Mutations in a nanobody designed against endoribonuclease YbeY

Target, endoribonuclease YbeY from Alphaproteobacteria: MKKTIEATYYSQSKKWPRRLPKIRLIGKKVIRIMKNYFNNNSEFNLNIILSDKKKIKELNKKYKKKYKDTDVLTFVSQISNKYVGKILYCDIFFSIETIESFIKNKNISLYDHFTHLLVHSLLHINGYKHKNLNEFKKMKKQEIKILKQLSIEDPYKIDV

Starting nanobody, numbered sequentially along the chain: QVQLQESGGGLVQAGGSLRLSCAASERSYNIAYMGWFRQAPGREREFLAQIFLITGTTYYAESVKDRTTISRDNAKNTVYLEMNNLNADDTGIYFCAATESIPLLPPGGYQYWGQGTQVTVSS

In silico complex, binder last:
Amino acid sequence: MKKTIEATYYSQSKKWPRRLPKIRLIGKKVIRIMKNYFNNNSEFNLNIILSDKKKIKELNKKYKKKYKDTDVLTFVSQISNKYVGKILYCDIFFSIETIESFIKNKNISLYDHFTHLLVHSLLHINGYKHKNLNEFKKMKKQEIKILKQLSIEDPYKIDV
Amino acid sequence: QVQLQESGGGLVQAGGSLRLSCAASERSYNIAYMGWFRQAPGREREFLAQIFLITGTTYYAESVKDRTTISRDNAKNTVYLEMNNLNADDTGIYFCAATESIPLLPPGGYQYWGQGTQVTVSS
């Protein structure tokens, strides 16, 4: 039984190579640490689209009718295949400006927030949800666990 | 509800080409992927091609990659399938399908299907 995970990166903004020059290395490390979250008998084709605020706003308006969890947008199609079971095509958009805006006046690096969003998207692709409190807590716990293995501090930690 | 209408099927001679169209209804605002499948008599439905409508990125089944093209006209909410060098094994019902934009929905994959259009390849 076989599992394959391929990631391809496309940049739609010159800010990405300037601000996160090692983004492919980040992606490889995340996928390696998360490999057990990906289903066996499946082929995953991840298209990571390093985009901008204008494109994300446009897509949010058109495709995502609810809210502001808008730093990243994930689109997935799934196809049955007799040899590998399932083939998933995943197109994941990130906005550099929205990430920069989120981390402004916070003690969170651009690297750490991007990595968190990537982990978040990959958990969604693998069936994790946050529609209700129980699902949110379950997903949040997995995010914290994965980010710790990447030497990234718990993003939900609040000094209270 | 999204409605999909295929057209362009019919009788084609071996060695010839087909060009199919699939128009999506005005209520297709959440559709991000559209694809083509086919089903020969007594066989399971087979994936042929899909297109990501936002970027135009195309994906093909390996068995047909060298002779198949999927394309889009977003202004008309229409996708097209062209397939060349047809043979008798290409006979079947060709289905257009679509899936929603943010489907964190593990089962099924494609949620909307056309009724299909018959393609018959004669020798």

All structures and effects on binding described here were computed, and none was measured.

The first variant, E100R in CDR3, ranked far worse than the starting design. Binder E100 had made no consistent contact with the target, yet with arginine the complex could not be modelled with confidence. The contacts did not explain this, although reversing the charge may have disturbed the loop itself.

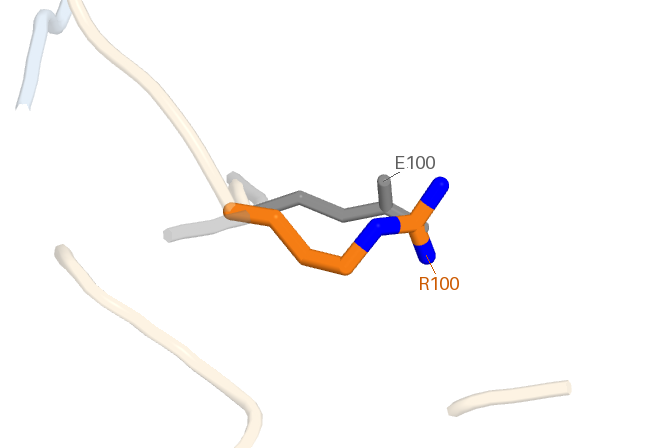
E100R overlaid on the earlier pose, with the old side chain gray and the new one orange; target residues, blue in these close-ups, are too distant to appear here. Only one of the repeated predictions is pictured each time, with dashes for its possible hydrogen bonds; some don't hold up in repeat predictions, and the text doesn't count them.

Q50H, in CDR2, also scored far below the starting design. The glutamine had formed a hydrogen bond with target S77, whereas the histidine variant had no reliable placement on the target. A rigid ring may have been unable to put a polar atom where the flexible amide had reached.

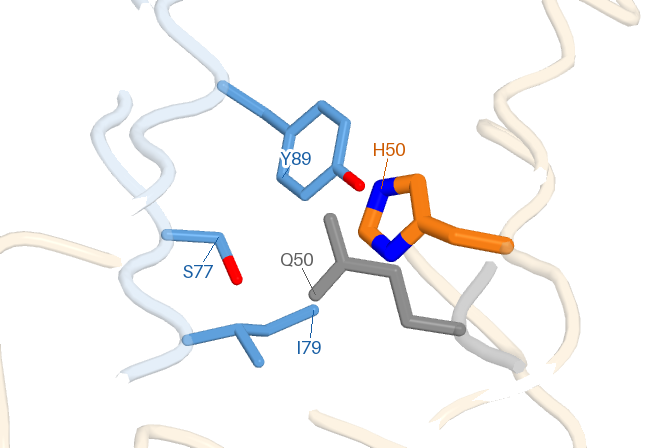
Q50H with target S77, I79 and Y89.

The predicted effect of G109D, in CDR3, was positive. Glycine had only grazed target Q78, while aspartate formed hydrogen bonds with both Q78 and S80. Elsewhere, binder framework residue E44 gained a salt bridge to target K82. The carboxylate probably helped by supplying acceptors beside polar groups on this target strand. The variant became the working design.

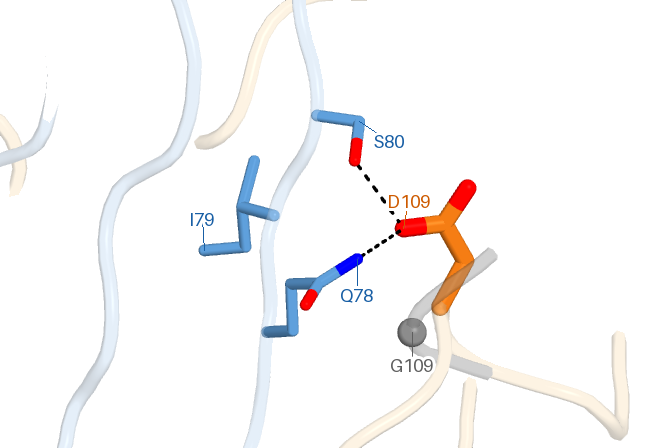
G109D with target Q78, I79 and S80.

Combining P103R and P106R in CDR3 gave a variant expected to be a much weaker binder than the working design. Binder P103 had packed against target K64 and L73, and P106 had lightly touched target K129. No dependable complex emerged with the arginines. Replacing two prolines may have loosened the loop while bringing positive charge near target lysines, but the two mutations could not be judged separately here.

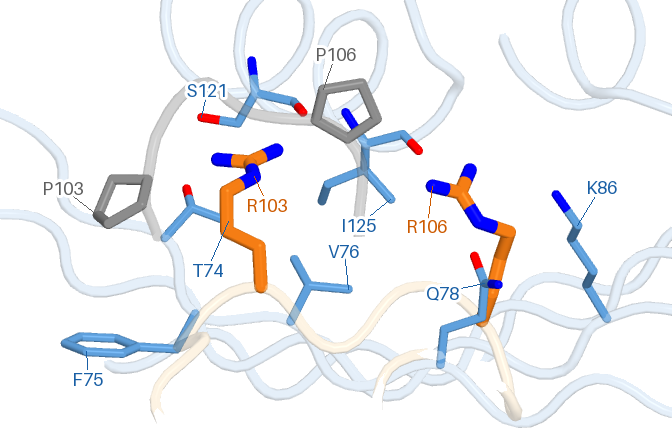
P103R and P106R overlaid on the earlier pose, with target T74, F75, V76, Q78, K86, S121 and I125.

T57R, in CDR2, scored above the working design. Threonine's hydrogen bond to target N47 gave way to glancing contacts between arginine and target T8, N47 and D91, and binder P103 lost its packing against target K64. These changes did not clearly account for the gain, though a positive charge near the acidic D91 may have been favorable. T57R was carried forward alongside G109D.

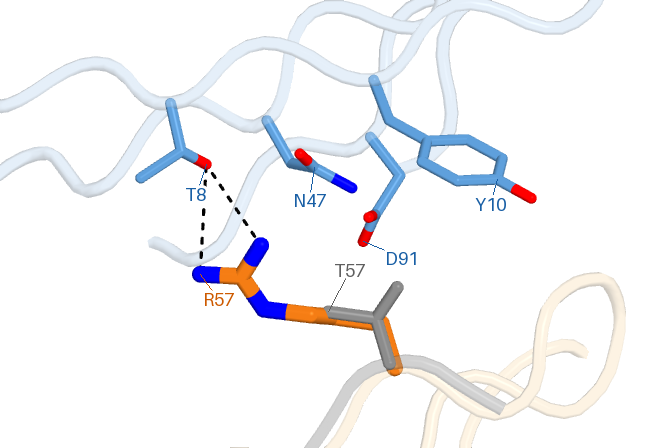
T57R with target T8, Y10, N47 and D91.

On its own, P103R ranked far below the updated working design. The proline now lay against target Y67, and substituting arginine again left the binding mode uncertain. This mutation was thus damaging even with binder P106 intact, suggesting that the position needed proline's compact ring or its restraint on the backbone.

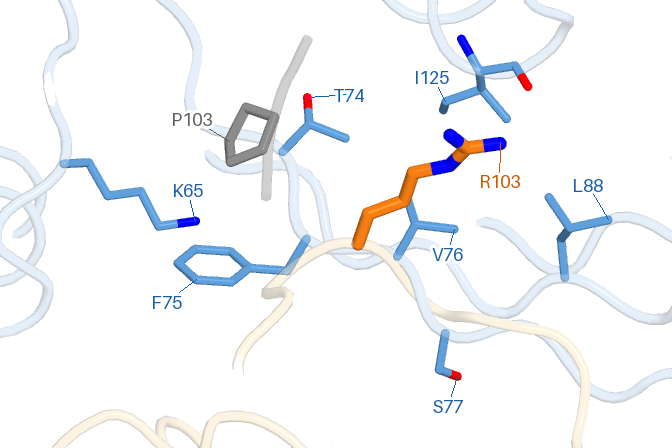
P103R overlaid on the earlier pose, with target K65, T74, F75, V76, S77, L88 and I125.

For L105V, also in CDR3, the predicted effect was strongly negative. The leucine had no persistent target contact to lose, but the valine variant could not be placed confidently. The interface offered no explanation; the shorter, beta-branched side chain may have supported the loop's shape less well.

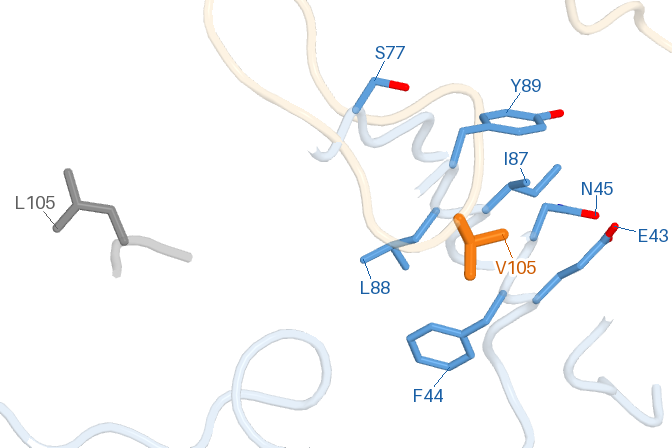
L105V overlaid on the earlier pose, with target E43, F44, N45, S77, I87, L88 and Y89.

Y33F, in CDR1, was expected to bind much more weakly than the working design. Binder Y33 had packed against target F75, V76 and S77 and formed hydrogen bonds with D91 and the backbone of F75. With phenylalanine, no convincing complex was obtained. Because the mutation removed only the hydroxyl, polar bonding appeared to matter here in addition to ring packing.

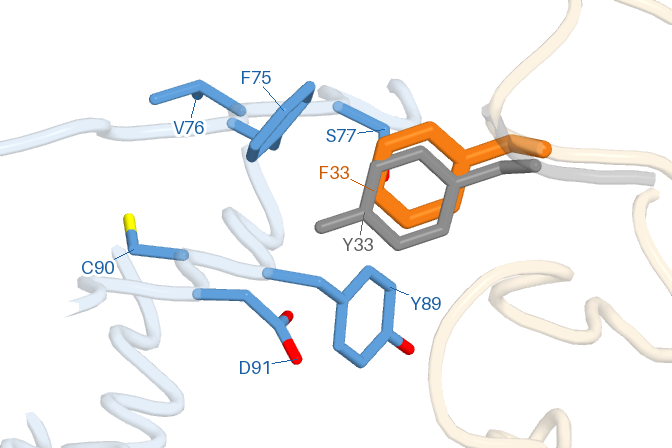
Y33F with target F75, V76, S77, Y89, C90 and D91.

Another CDR1 mutation, Y29I, ranked worse than the working design. Tyrosine had rested against target K62, whereas isoleucine made no lasting contact with the target. An aromatic ring can lie along a lysine side chain, and the shorter isoleucine probably could not replace that packing.

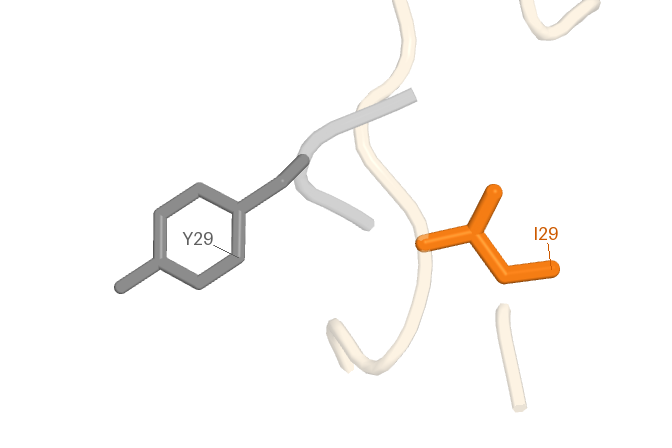
Y29I with the earlier binder overlaid on the new pose and no target residue near enough to be drawn.

Y110F, in CDR3, scored far below the working design. The tyrosine had packed against target I79, a contact that phenylalanine could in principle preserve, yet the variant's position on the target was unresolved. No hydrogen bond to the target explained a need for the hydroxyl, which may instead have served within the nanobody.

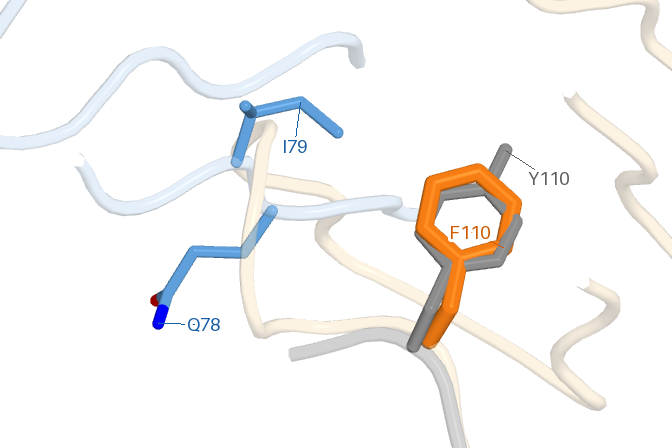
Y110F overlaid on the earlier pose, with target Q78 and I79.

The CDR2 mutation T55D had a large negative predicted effect. Threonine had packed against target F93, and the aspartate variant lacked a trustworthy pose. Exchanging a partly nonpolar side chain for a carboxylate was probably costly beside an aromatic ring, and repulsion from nearby target D91 may have contributed.

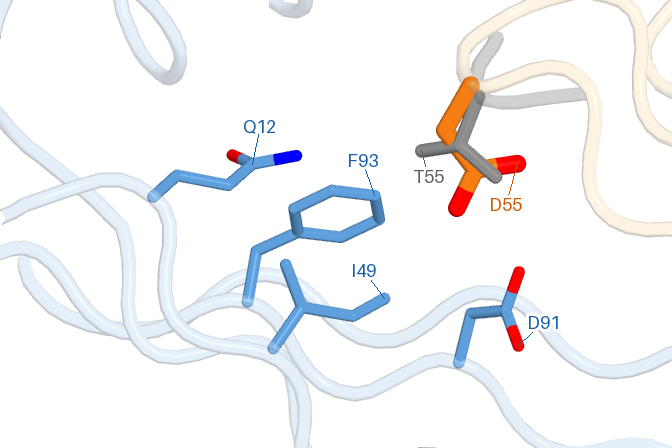
T55D with target Q12, I49, D91 and F93.

With S101R in CDR3, the nanobody was expected to be a far weaker binder. Serine had sat against target F75 and formed a hydrogen bond with the backbone of V76. The arginine variant could not be positioned reliably, suggesting that a long, charged side chain did not fit so close to the target strand.

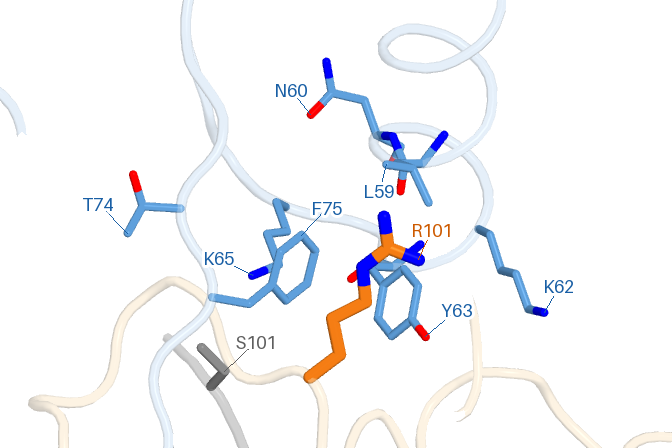
S101R overlaid on the earlier pose, with target L59, N60, K62, Y63, K65, T74 and F75.

Together, the CDR3 mutations P107A and Y110W ranked much worse than the working design. Alanine retained proline's packing against target V76 and Q78. Tryptophan kept the contact with target I79 and added a hydrogen bond to the backbone of Q78. The contacts therefore did not explain the decline. A more flexible loop or strain from the larger ring was possible, but neither mutation was isolated.

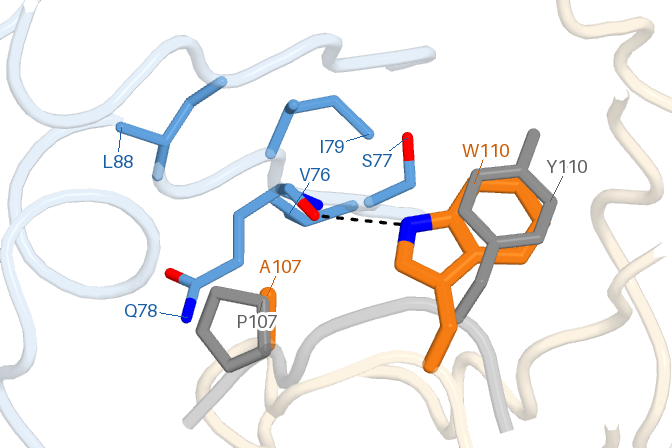
P107A and Y110W with target V76, S77, Q78, I79 and L88.

Pairing Y29Q in CDR1 with Y110R in CDR3 produced a variant that scored far below the working design. The two tyrosines had packed against target K62 and I79, respectively, and without them no credible complex was found. Loss of aromatic packing was a plausible cause, although the share of each mutation remained unknown.

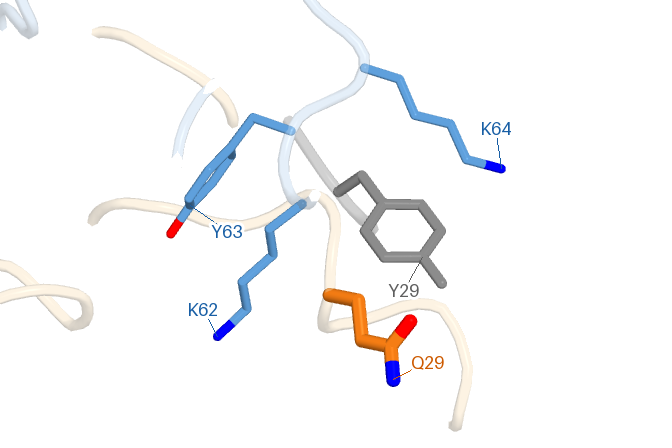
Y29Q overlaid on the earlier pose, with target K62, Y63 and K64.

Y59D in CDR2, combined with L104T in CDR3, ranked better than the working design. Binder D59 still packed against target Y89 but lacked the tyrosine's hydrogen bond to target D91. Binder L104 had only brushed target H124, while T104 packed against target K131. New packing also appeared between binder N30 and target K66, binder E44 and target Y83, and binder R57 and target Y10. The smaller side chains may have let the nanobody settle more closely, but neither mutation could be credited alone. Both were kept.

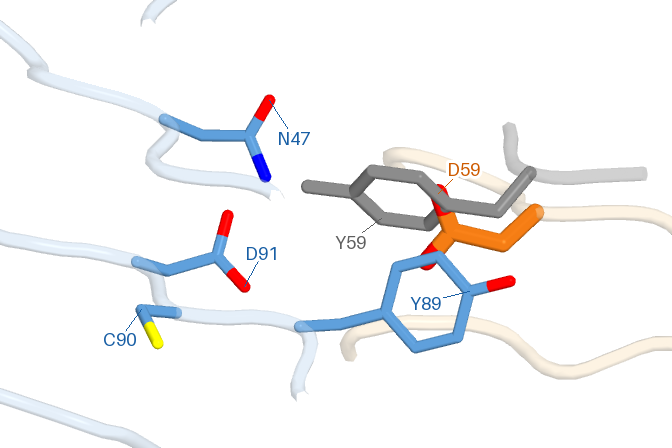
Y59D with target N47, Y89, C90 and D91.

The best design overall carried T57R, Y59D, L104T and G109D. It ranked far better than the starting nanobody, and its interface was predicted with confidence.

Final sequence: QVQLQESGGGLVQAGGSLRLSCAASERSYNIAYMGWFRQAPGREREFLAQIFLITGRTDYAESVKDRTTISRDNAKNTVYLEMNNLNADDTGIYFCAATESIPTLPPGDYQYWGQGTQVTVSS

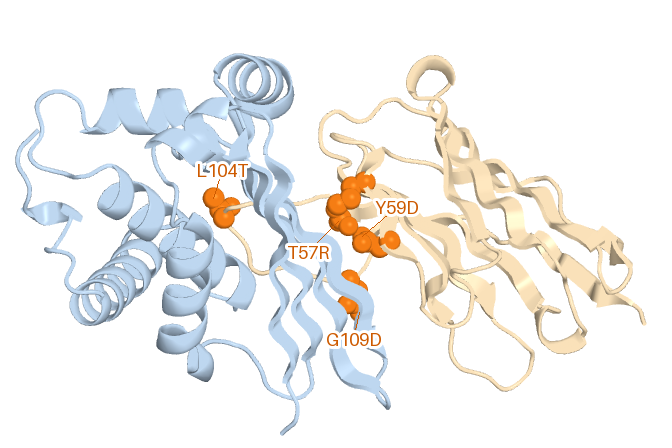
The final complex, with the target pale blue, the binder pale orange and the side chains that differ from the start as orange spheres.

The predictions favored a binder that covered the target's exposed strands with aromatic and nonpolar side chains. Binder Y33, F52 and I54 gathered around target F75, while F52, I54 and T55 covered target F93, and binder F37, F47 and Y110 surrounded target I79. Tyrosine was preferred at binder positions 33 and 110, where even phenylalanine fared much worse, and its ring also appeared useful at position 29.

Favored polar groups were those with the reach to meet a partner: glutamine at binder position 50 for target S77, a small serine at 101 for the target V76 backbone, and aspartate at 109 for target Q78 and S80. Arginine was favored at binder position 57, where it formed a salt bridge with target D91 in the final model. The smaller polar residues D59 and T104 in the binder were supported only as a pair.

The predictions argued against arginine at binder positions 100, 101 and 103, and against an acid at 55 beside target F93. They also favored leaving the proline-rich part of CDR3 largely intact, including L105 despite its lack of steady target contact, although binder P106 and P107 were changed only alongside other mutations.